Student: How can a small binder grip a site where greasy side chains lie among charged ones and exposed backbone needs hydrogen-bond partners? The target is a ricin B lectin domain-containing protein from Amycolatopsis azurea, and the minibinder has 65 residues.

Target: MASTPDLCVTEGREHTGHYGSAIAVLRPCTQRGLPRMVIQPVGTELATIKWEHPAYQVMGCLTVLHIQPVENMLEPQEKCDNSDPDQLFRIERVRDRSYRLRTPDTGLCLGLRDNLIAVDTEALRKPCATEPDQEFLIELNIDG

Starting binder: NILDDFDLDNLTIHELLLLIAEAAKERNGDIEYEVFVFRDDDGKKRYRIEIDGEPVTFIIRPAPQ

In silico complex, binder last:
């Protein structure tokens, strides 16, 4: 059975419901209002990932959080700072169009809570490993 | 090929340009884009890619494996 919908990184709620702002989670790619992400190169090998909020048309930089219950989860924040290591990623190619997203000098990579590739699963920073939940497709978003 | 015309010292921009080339191949056509190289207020080299005068955007999703 191949009818499971494709999932995309977009905004959603942390699973306990105790955090009052939206964070990065997986939702169906067919839903309206998917964030359009600008990948902005920084230095020689890093980038910020900017996230346009559809309701406000304001770009926020994807930022690693350090507060419970969202520790290591990601939220686009309007203050972008190219020197903030919580907003910087090394986009490392694993295979054709498939990438691992590392935070610099941490040994940590973007992955999914509990290794779950499922609707509403939070994206979060976790120890880098060759696991399926730590590989992401990056696809050009073209109207056509 | 813009990569041949510029000494692009940023690994990220190279990957982004590859993603555009792959999308063009999947559409059996060309995608016209422009790369801007400039210095910001701090004197650091910056890159911007535009398609039809708009910033290029991407979707990120878990890889099927």
């Amino acid at each position: 059975m191949a009818s499971t919908p494709d999932l995309c990184v977009t905004e959603g709620r942390e699973h306990t419901g105790h955090y009052g702002s939206a964070i990065a989670v997986l939702r169906p790619c067919t839903q309206r209002g998917l964030p359009r992400m600008v990948i902005q190169p920084v230095g020689t090998e890093l980038a910020t990932i900017k996230w346009e909020h559809p309701a406000y048309q304001v770009m926020g930089c994807l930022t690693v959080l350090h507060i419970q219950p969202v520790e290591n989860m990601l939220e686009p924040q309007e203050k972008c700072d190219n020197s903030d290591p919580d907003q910087l990623f090394r986009i490392e190619r694993v295979r054709d169009r498939s990438y691992r997203l590392r935070t610099p000098d941490t040994g940590l990579c973007l992955g999914l809570r509990d290794n779950l590739i499922a609707v509403d699963t939070e994206a979060l920073r976790k120890p880098c490993a060759t696991e399926p939940d730590q590989e992401f497709l990056i696809e050009l978003n073209i109207d056509g | 090929n813009i990569l041949d015309d510029f000494d692009l010292d940023n690994l990220t921009i190279h990957e982004l340009l590859l993603l555009i080339a792959e999308a063009a191949k999947e559409r059996n056509g060309d995608i016209e884009y422009e790369v801007f190289v400039f210095r910001d207020d701090d004197g650091k080299k910056r890159y911007r890619i535009e398609i039809d005068g708009e910033p290029v955007t991407f979707i990120i999703r878990p890889a099927p494996q």

Tutor: It begins with a helix lying against the site and a strand pairing with the target's backbone. Every structure and binding outcome here is computed, not measured.

Student: The first step is E26D/R61Y. The binder's helical E26 forms a salt bridge with target R97, and its strand residue R61 forms one with target E139. What happens?

Tutor: Predicted affinity decreases. D26 keeps its bridge, while Y61 offers E139 a hydrogen bond instead, so the lost positive charge may be responsible.

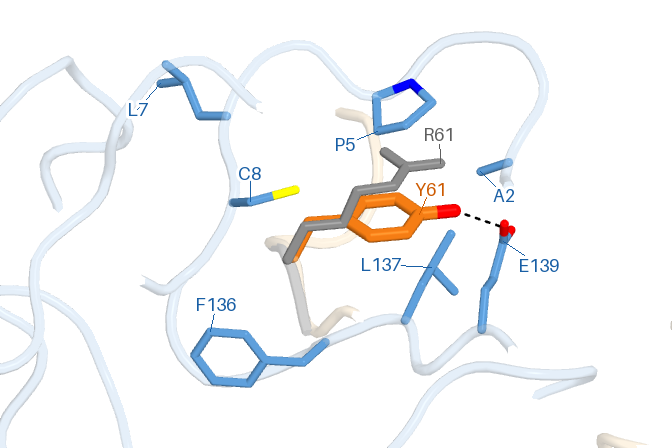
R61Y near target C8, L137 and E139, with the old side chain gray, the new orange and target residues blue. The close-ups each come from a single predicted structure, whose polar contacts are dashed; some don't hold up in repeat predictions, and the text doesn't count them.

Student: Back on the starting design, what about E15W/R27T? In the helix, E15 bonds with target R93 and Y99, and R27 grazes target I142.

Tutor: The pair is expected to hurt. W15 rests against R93 without either bond, and T27 meets I142. Tryptophan may fit poorly, though either mutation could be responsible.

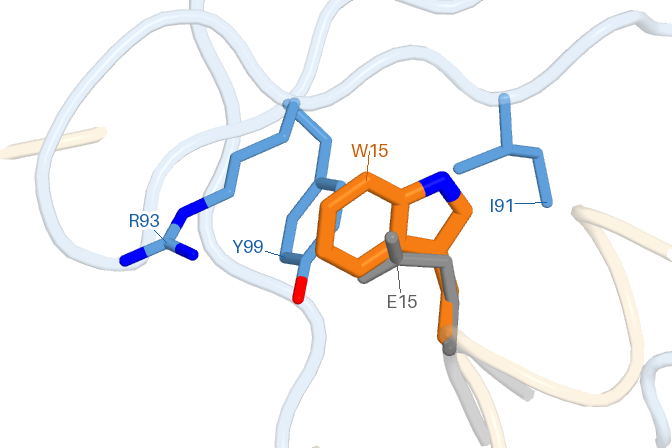
E15W beside target I91, R93 and Y99.

Student: And A23V/A63E? Helical A23 touches target L140, while loop residue A63 lies against target E135, F136 and L137.

Tutor: This design is far less likely to bind, by the model, and has no reliable pose. Repulsion between E63 and target E135 is one guess.

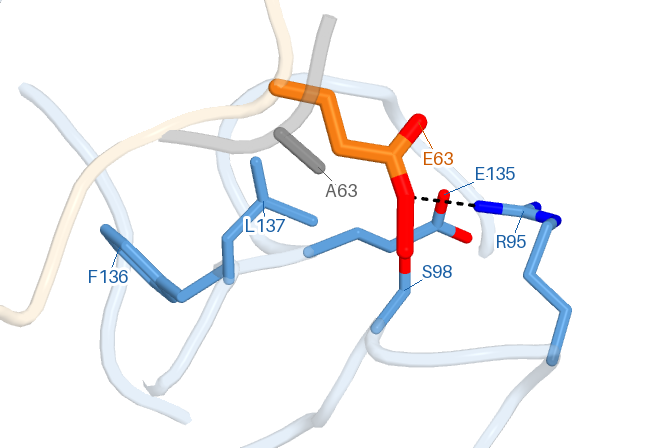
A63E with target E135, F136 and L137.

Student: E26Y/R46N changes the partner of target R97, plus a strand residue that brushes target Q40. How does it fare?

Tutor: Predicted affinity is about unchanged, and the starting design stays. Neither new residue holds a steady contact, suggesting that the bridge to R97 is dispensable.

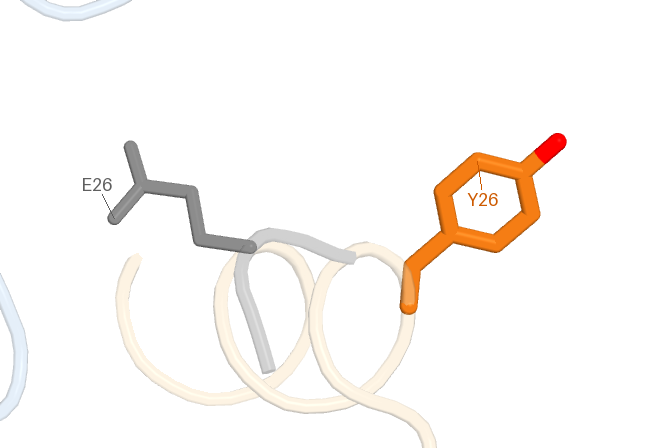
E26Y with the old binder laid onto the new pose and no target residue near enough to draw.

Student: What about L11F/R27P? Loop residue L11 touches target E45 and bonds to target T44 through its backbone; R27 grazes target I142.

Tutor: It is predicted to diminish binding. F11 keeps the bond but loses E45, and P27 has no steady contact. Proline lacks a backbone NH and may disturb the helix.

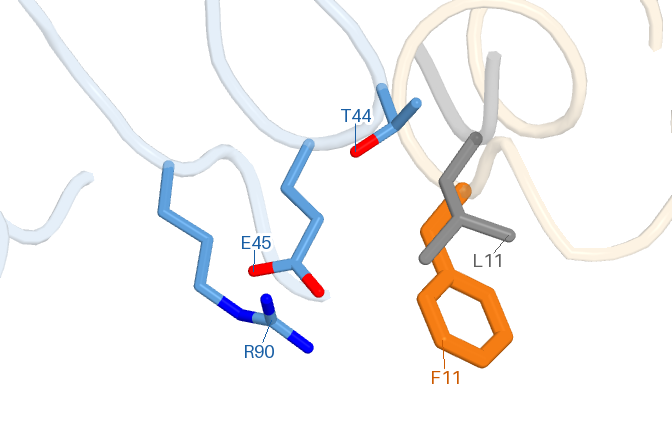
L11F near target T44, E45 and R90.

Student: Next is E15Q/P62I. E15 bonds with target R93 and Y99, and P62, just past the strand, nestles against target L7, L26 and I117.

Tutor: Predicted binding holds about level, so neither is kept. Q15 loses those bonds, while I62 gains a backbone hydrogen bond to L7 and touches target L112 and F136. Loss and gain may cancel.

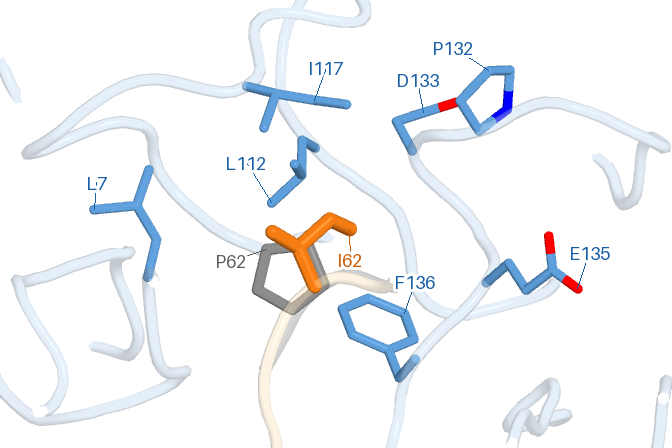
I62 from P62I among target L7, L112, I117 and F136.

Student: And I20V/P55Q? Helical I20 leans on target L140; loop residue P55 has no steady partner.

Tutor: The design is less likely to bind, by the model. Q55 reaches target V38, but the shorter V20 hardly meets L140, which may cost hydrophobic contact.

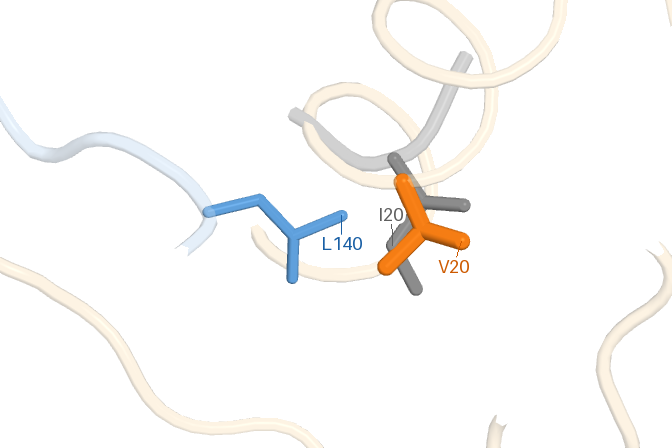
I20V beside target L140.

Student: What does N10S/F58E do? Loop residue N10 skims target G43 and T44, and strand residue F58 sits against target I39, I138, E139 and L140.

Tutor: Predicted affinity drops. S10 remains peripheral. E58 bonds to the backbone of I39 but loses E139 and L140, and its charge probably suits this greasy patch poorly.

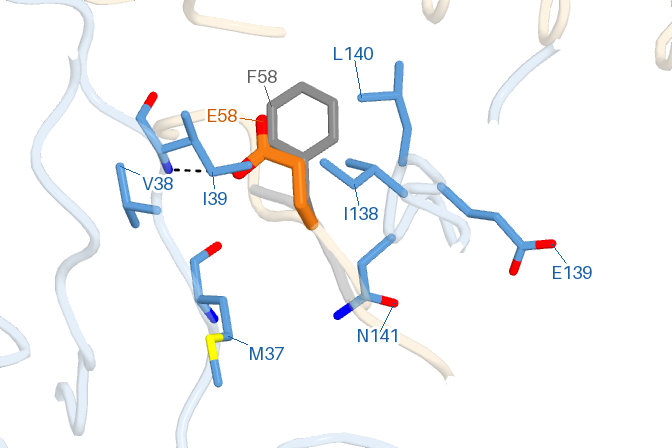
F58E among target M37, I39, I138 and L140.

Student: Then I20R/R61Q, where I20 touches target L140 and R61 pairs with target E139?

Tutor: It is expected to hurt greatly, and no trustworthy pose emerges. Adding charge at a hydrophobic contact and removing it from a salt bridge could both contribute.

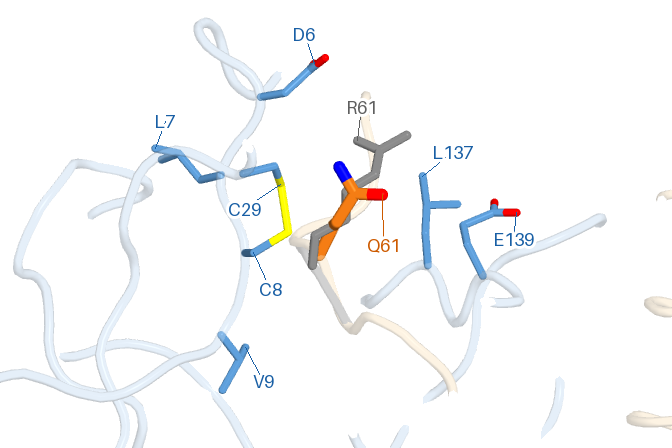
R61Q with target D6, C8, L137 and E139.

Student: How about T57Q/Q65Y? T57, just before the strand, touches target R36 and M37 and bonds to target N141 through its backbone. Terminal Q65 has no steady contact.

Tutor: Predicted affinity barely moves, so the starting design remains. Q57 loses M37 but keeps the backbone bond, which may matter more, and Y65 touches target P132.

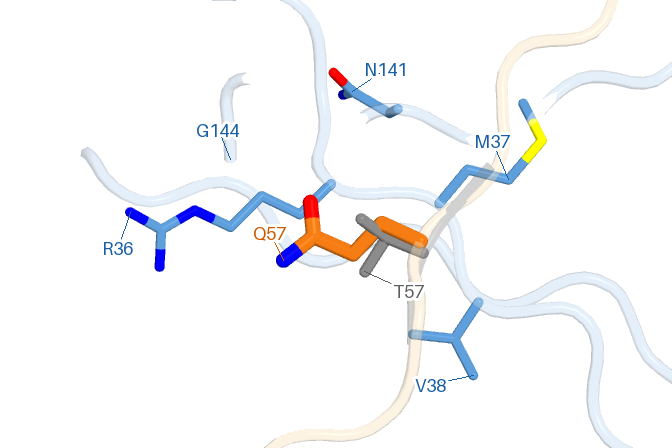
T57Q near target R36, M37 and N141.

Student: And A23Q/R61K? A23 rests on target L140, and R61 touches target C8 and L137 while bridging to E139.

Tutor: This is predicted to boost binding and becomes the best design so far. Q23 hydrogen-bonds to target Y99 and the backbone of target D96. K61 bridges to both D6 and E139 of the target. Either gain could explain it.

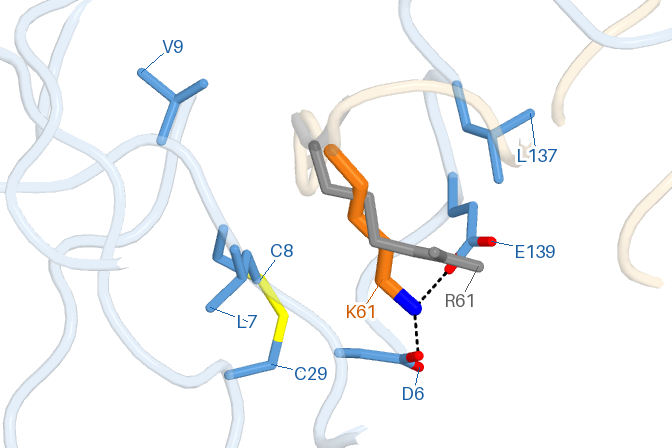
R61K among target D6, C8, C29 and E139.

Student: Building on that, what about I59H/K61L? Strand residue I59 touches target C8 and N141, and K61 holds those salt bridges.

Tutor: Predicted affinity decreases. H59 keeps the same partners, but L61 cannot pair with the acids. As with tyrosine and glutamine there, missing positive charge is a plausible cause.

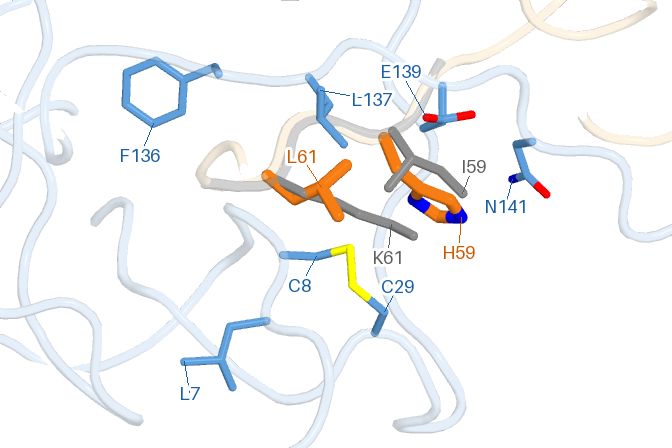
K61L and I59H with target C8, L137, E139 and N141.

Student: And T12V/L19Y? In the best design so far, loop residue T12 touches target T44, and helical L19 only skims target R93 and Y99.

Tutor: The model makes it much less likely to bind. V12 meets target I91, and Y19 reaches target R97, E139 and L140. Binder I13 loses its hold on target T44 and E45, suggesting that the helix is displaced.

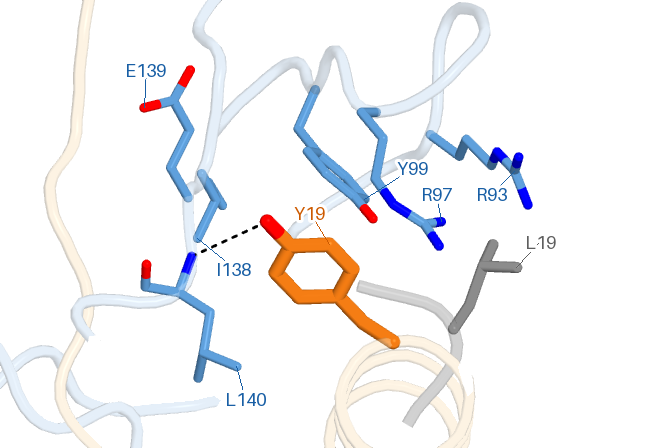
L19Y near target R97, Y99, E139 and L140.

Student: What about R46I/F58L? Binder R46 now grazes target G43 and T44, and F58 lies on target I39, I138 and L140.

Tutor: It is expected neither to help nor hurt, and is not kept. I46 has no steady contact. L58 retains all those hydrophobic partners, so a ring seems optional.

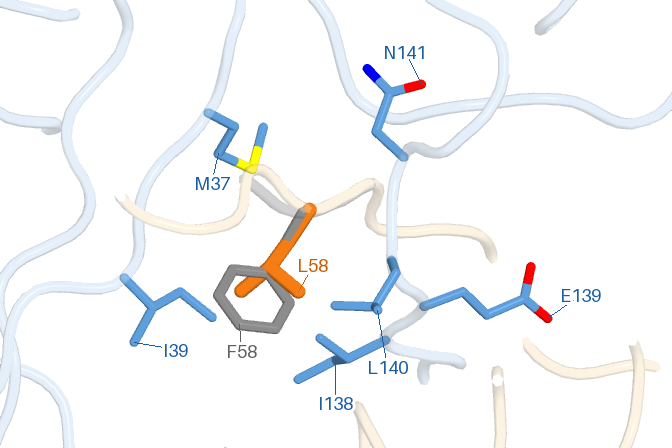
F58L among target I39, I138 and L140.

Student: Next comes I51Q/P62G. Loop residue I51 scarcely reaches target L140, and P62 sits against target L7, L26 and I117.

Tutor: Predicted affinity increases, making this the best design so far. Q51 only brushes target G144. G62 gives up proline's packing but bonds to the backbone of L7, as isoleucine did. An available NH may help, though glycine's flexibility or Q51 could also contribute.

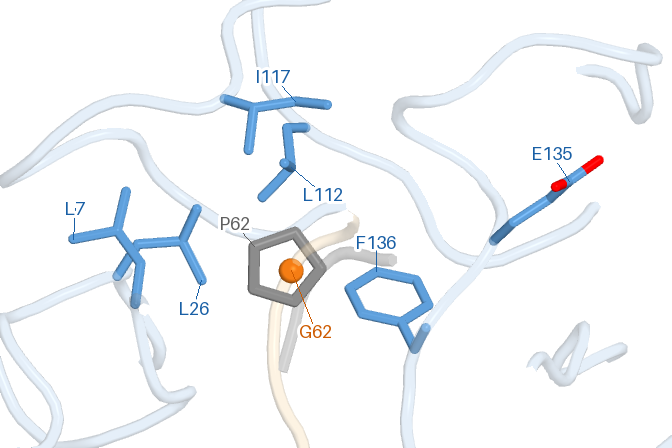
P62G near target L7, L26 and I117.

Student: From there, L16D/R27N? In the helix, L16 now touches target I91 and Y99, and R27 lies against the like-charged target R97.

Tutor: The pair is predicted to diminish binding. Both new residues barely reach those partners. Aspartate's charge beside nonpolar surface may outweigh any relief from repulsion.

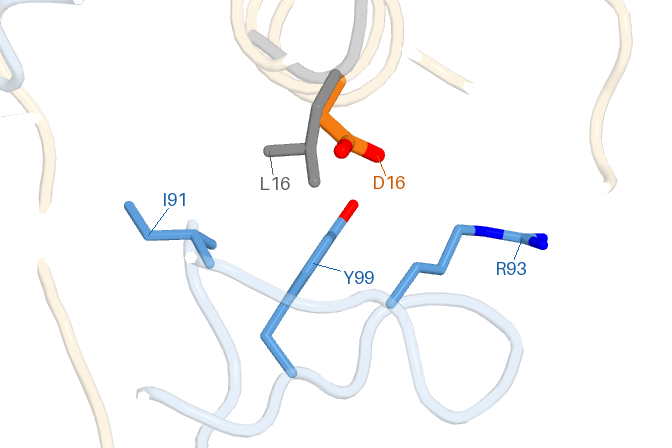
L16D beside target I91, R93 and Y99.

Student: And L16T/F58Y? L16 contacts target I91 and Y99, and F58 contacts target I39, I138, E139 and L140.

Tutor: The design is more likely to bind, by the model, and both mutations are kept. T16 still touches Y99, and Y58 keeps I39, I138 and L140. Neither adds a hydrogen bond to the target, so the contacts leave the gain unexplained.

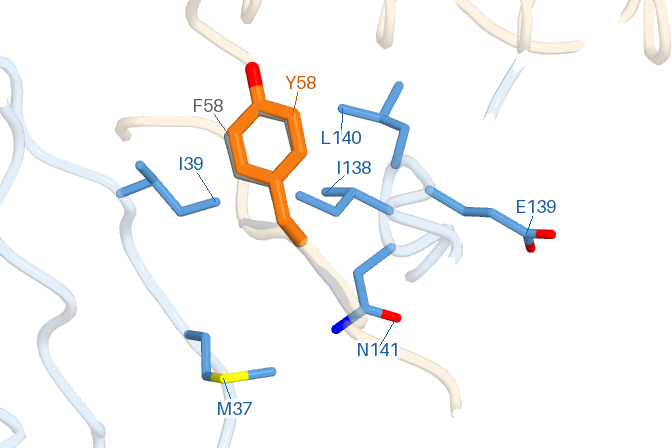
F58Y among target M37, I39, I138 and L140.

Student: Which design is best overall?

Tutor: That one, carrying L16T/A23Q/I51Q/F58Y/K61 in place of R61/P62G. Its modelled interface is confident, and its predicted affinity is far above that of the start.

Final binder: NILDDFDLDNLTIHETLLLIAEQAKERNGDIEYEVFVFRDDDGKKRYRIEQDGEPVTYIIKGAPQ

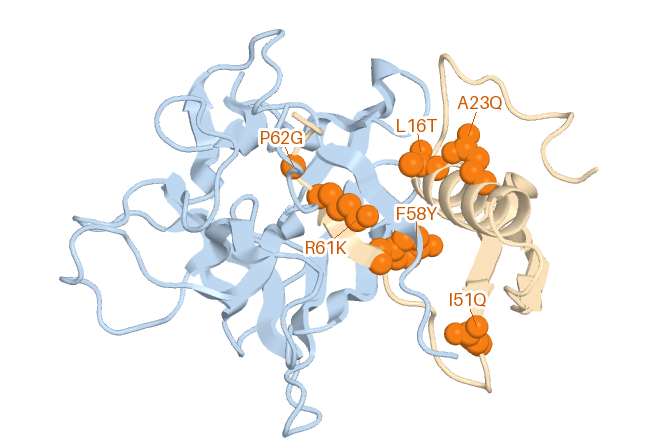
The final complex, with the target pale blue, the binder pale orange and side chains that differ from the start as orange spheres.

Student: So what does this target want from a binder?

Tutor: The predictions favor backbone pairing from binder positions 57 to 62 with target N141, M37, E139, V9, L137 and L7. Along that stretch, they favor a large uncharged side chain at 58 against target I39, I138 and L140, lysine at 61 between target D6 and E139, and glycine at 62. Binder I60, never varied, covers target V9, M37 and F136.

In the helix, the favored design has I13 against target P41 and I91, neutral threonine at 16 and isoleucine at 20 against target Y99, and glutamine at 23 bonding to target D96.

The predictions argue against acids at binder positions 16, 58 and 63, a neutral residue at 61, valine or arginine at 20, tyrosine at 19 and proline at 27. Because mutations came in pairs, each single preference remains an inference.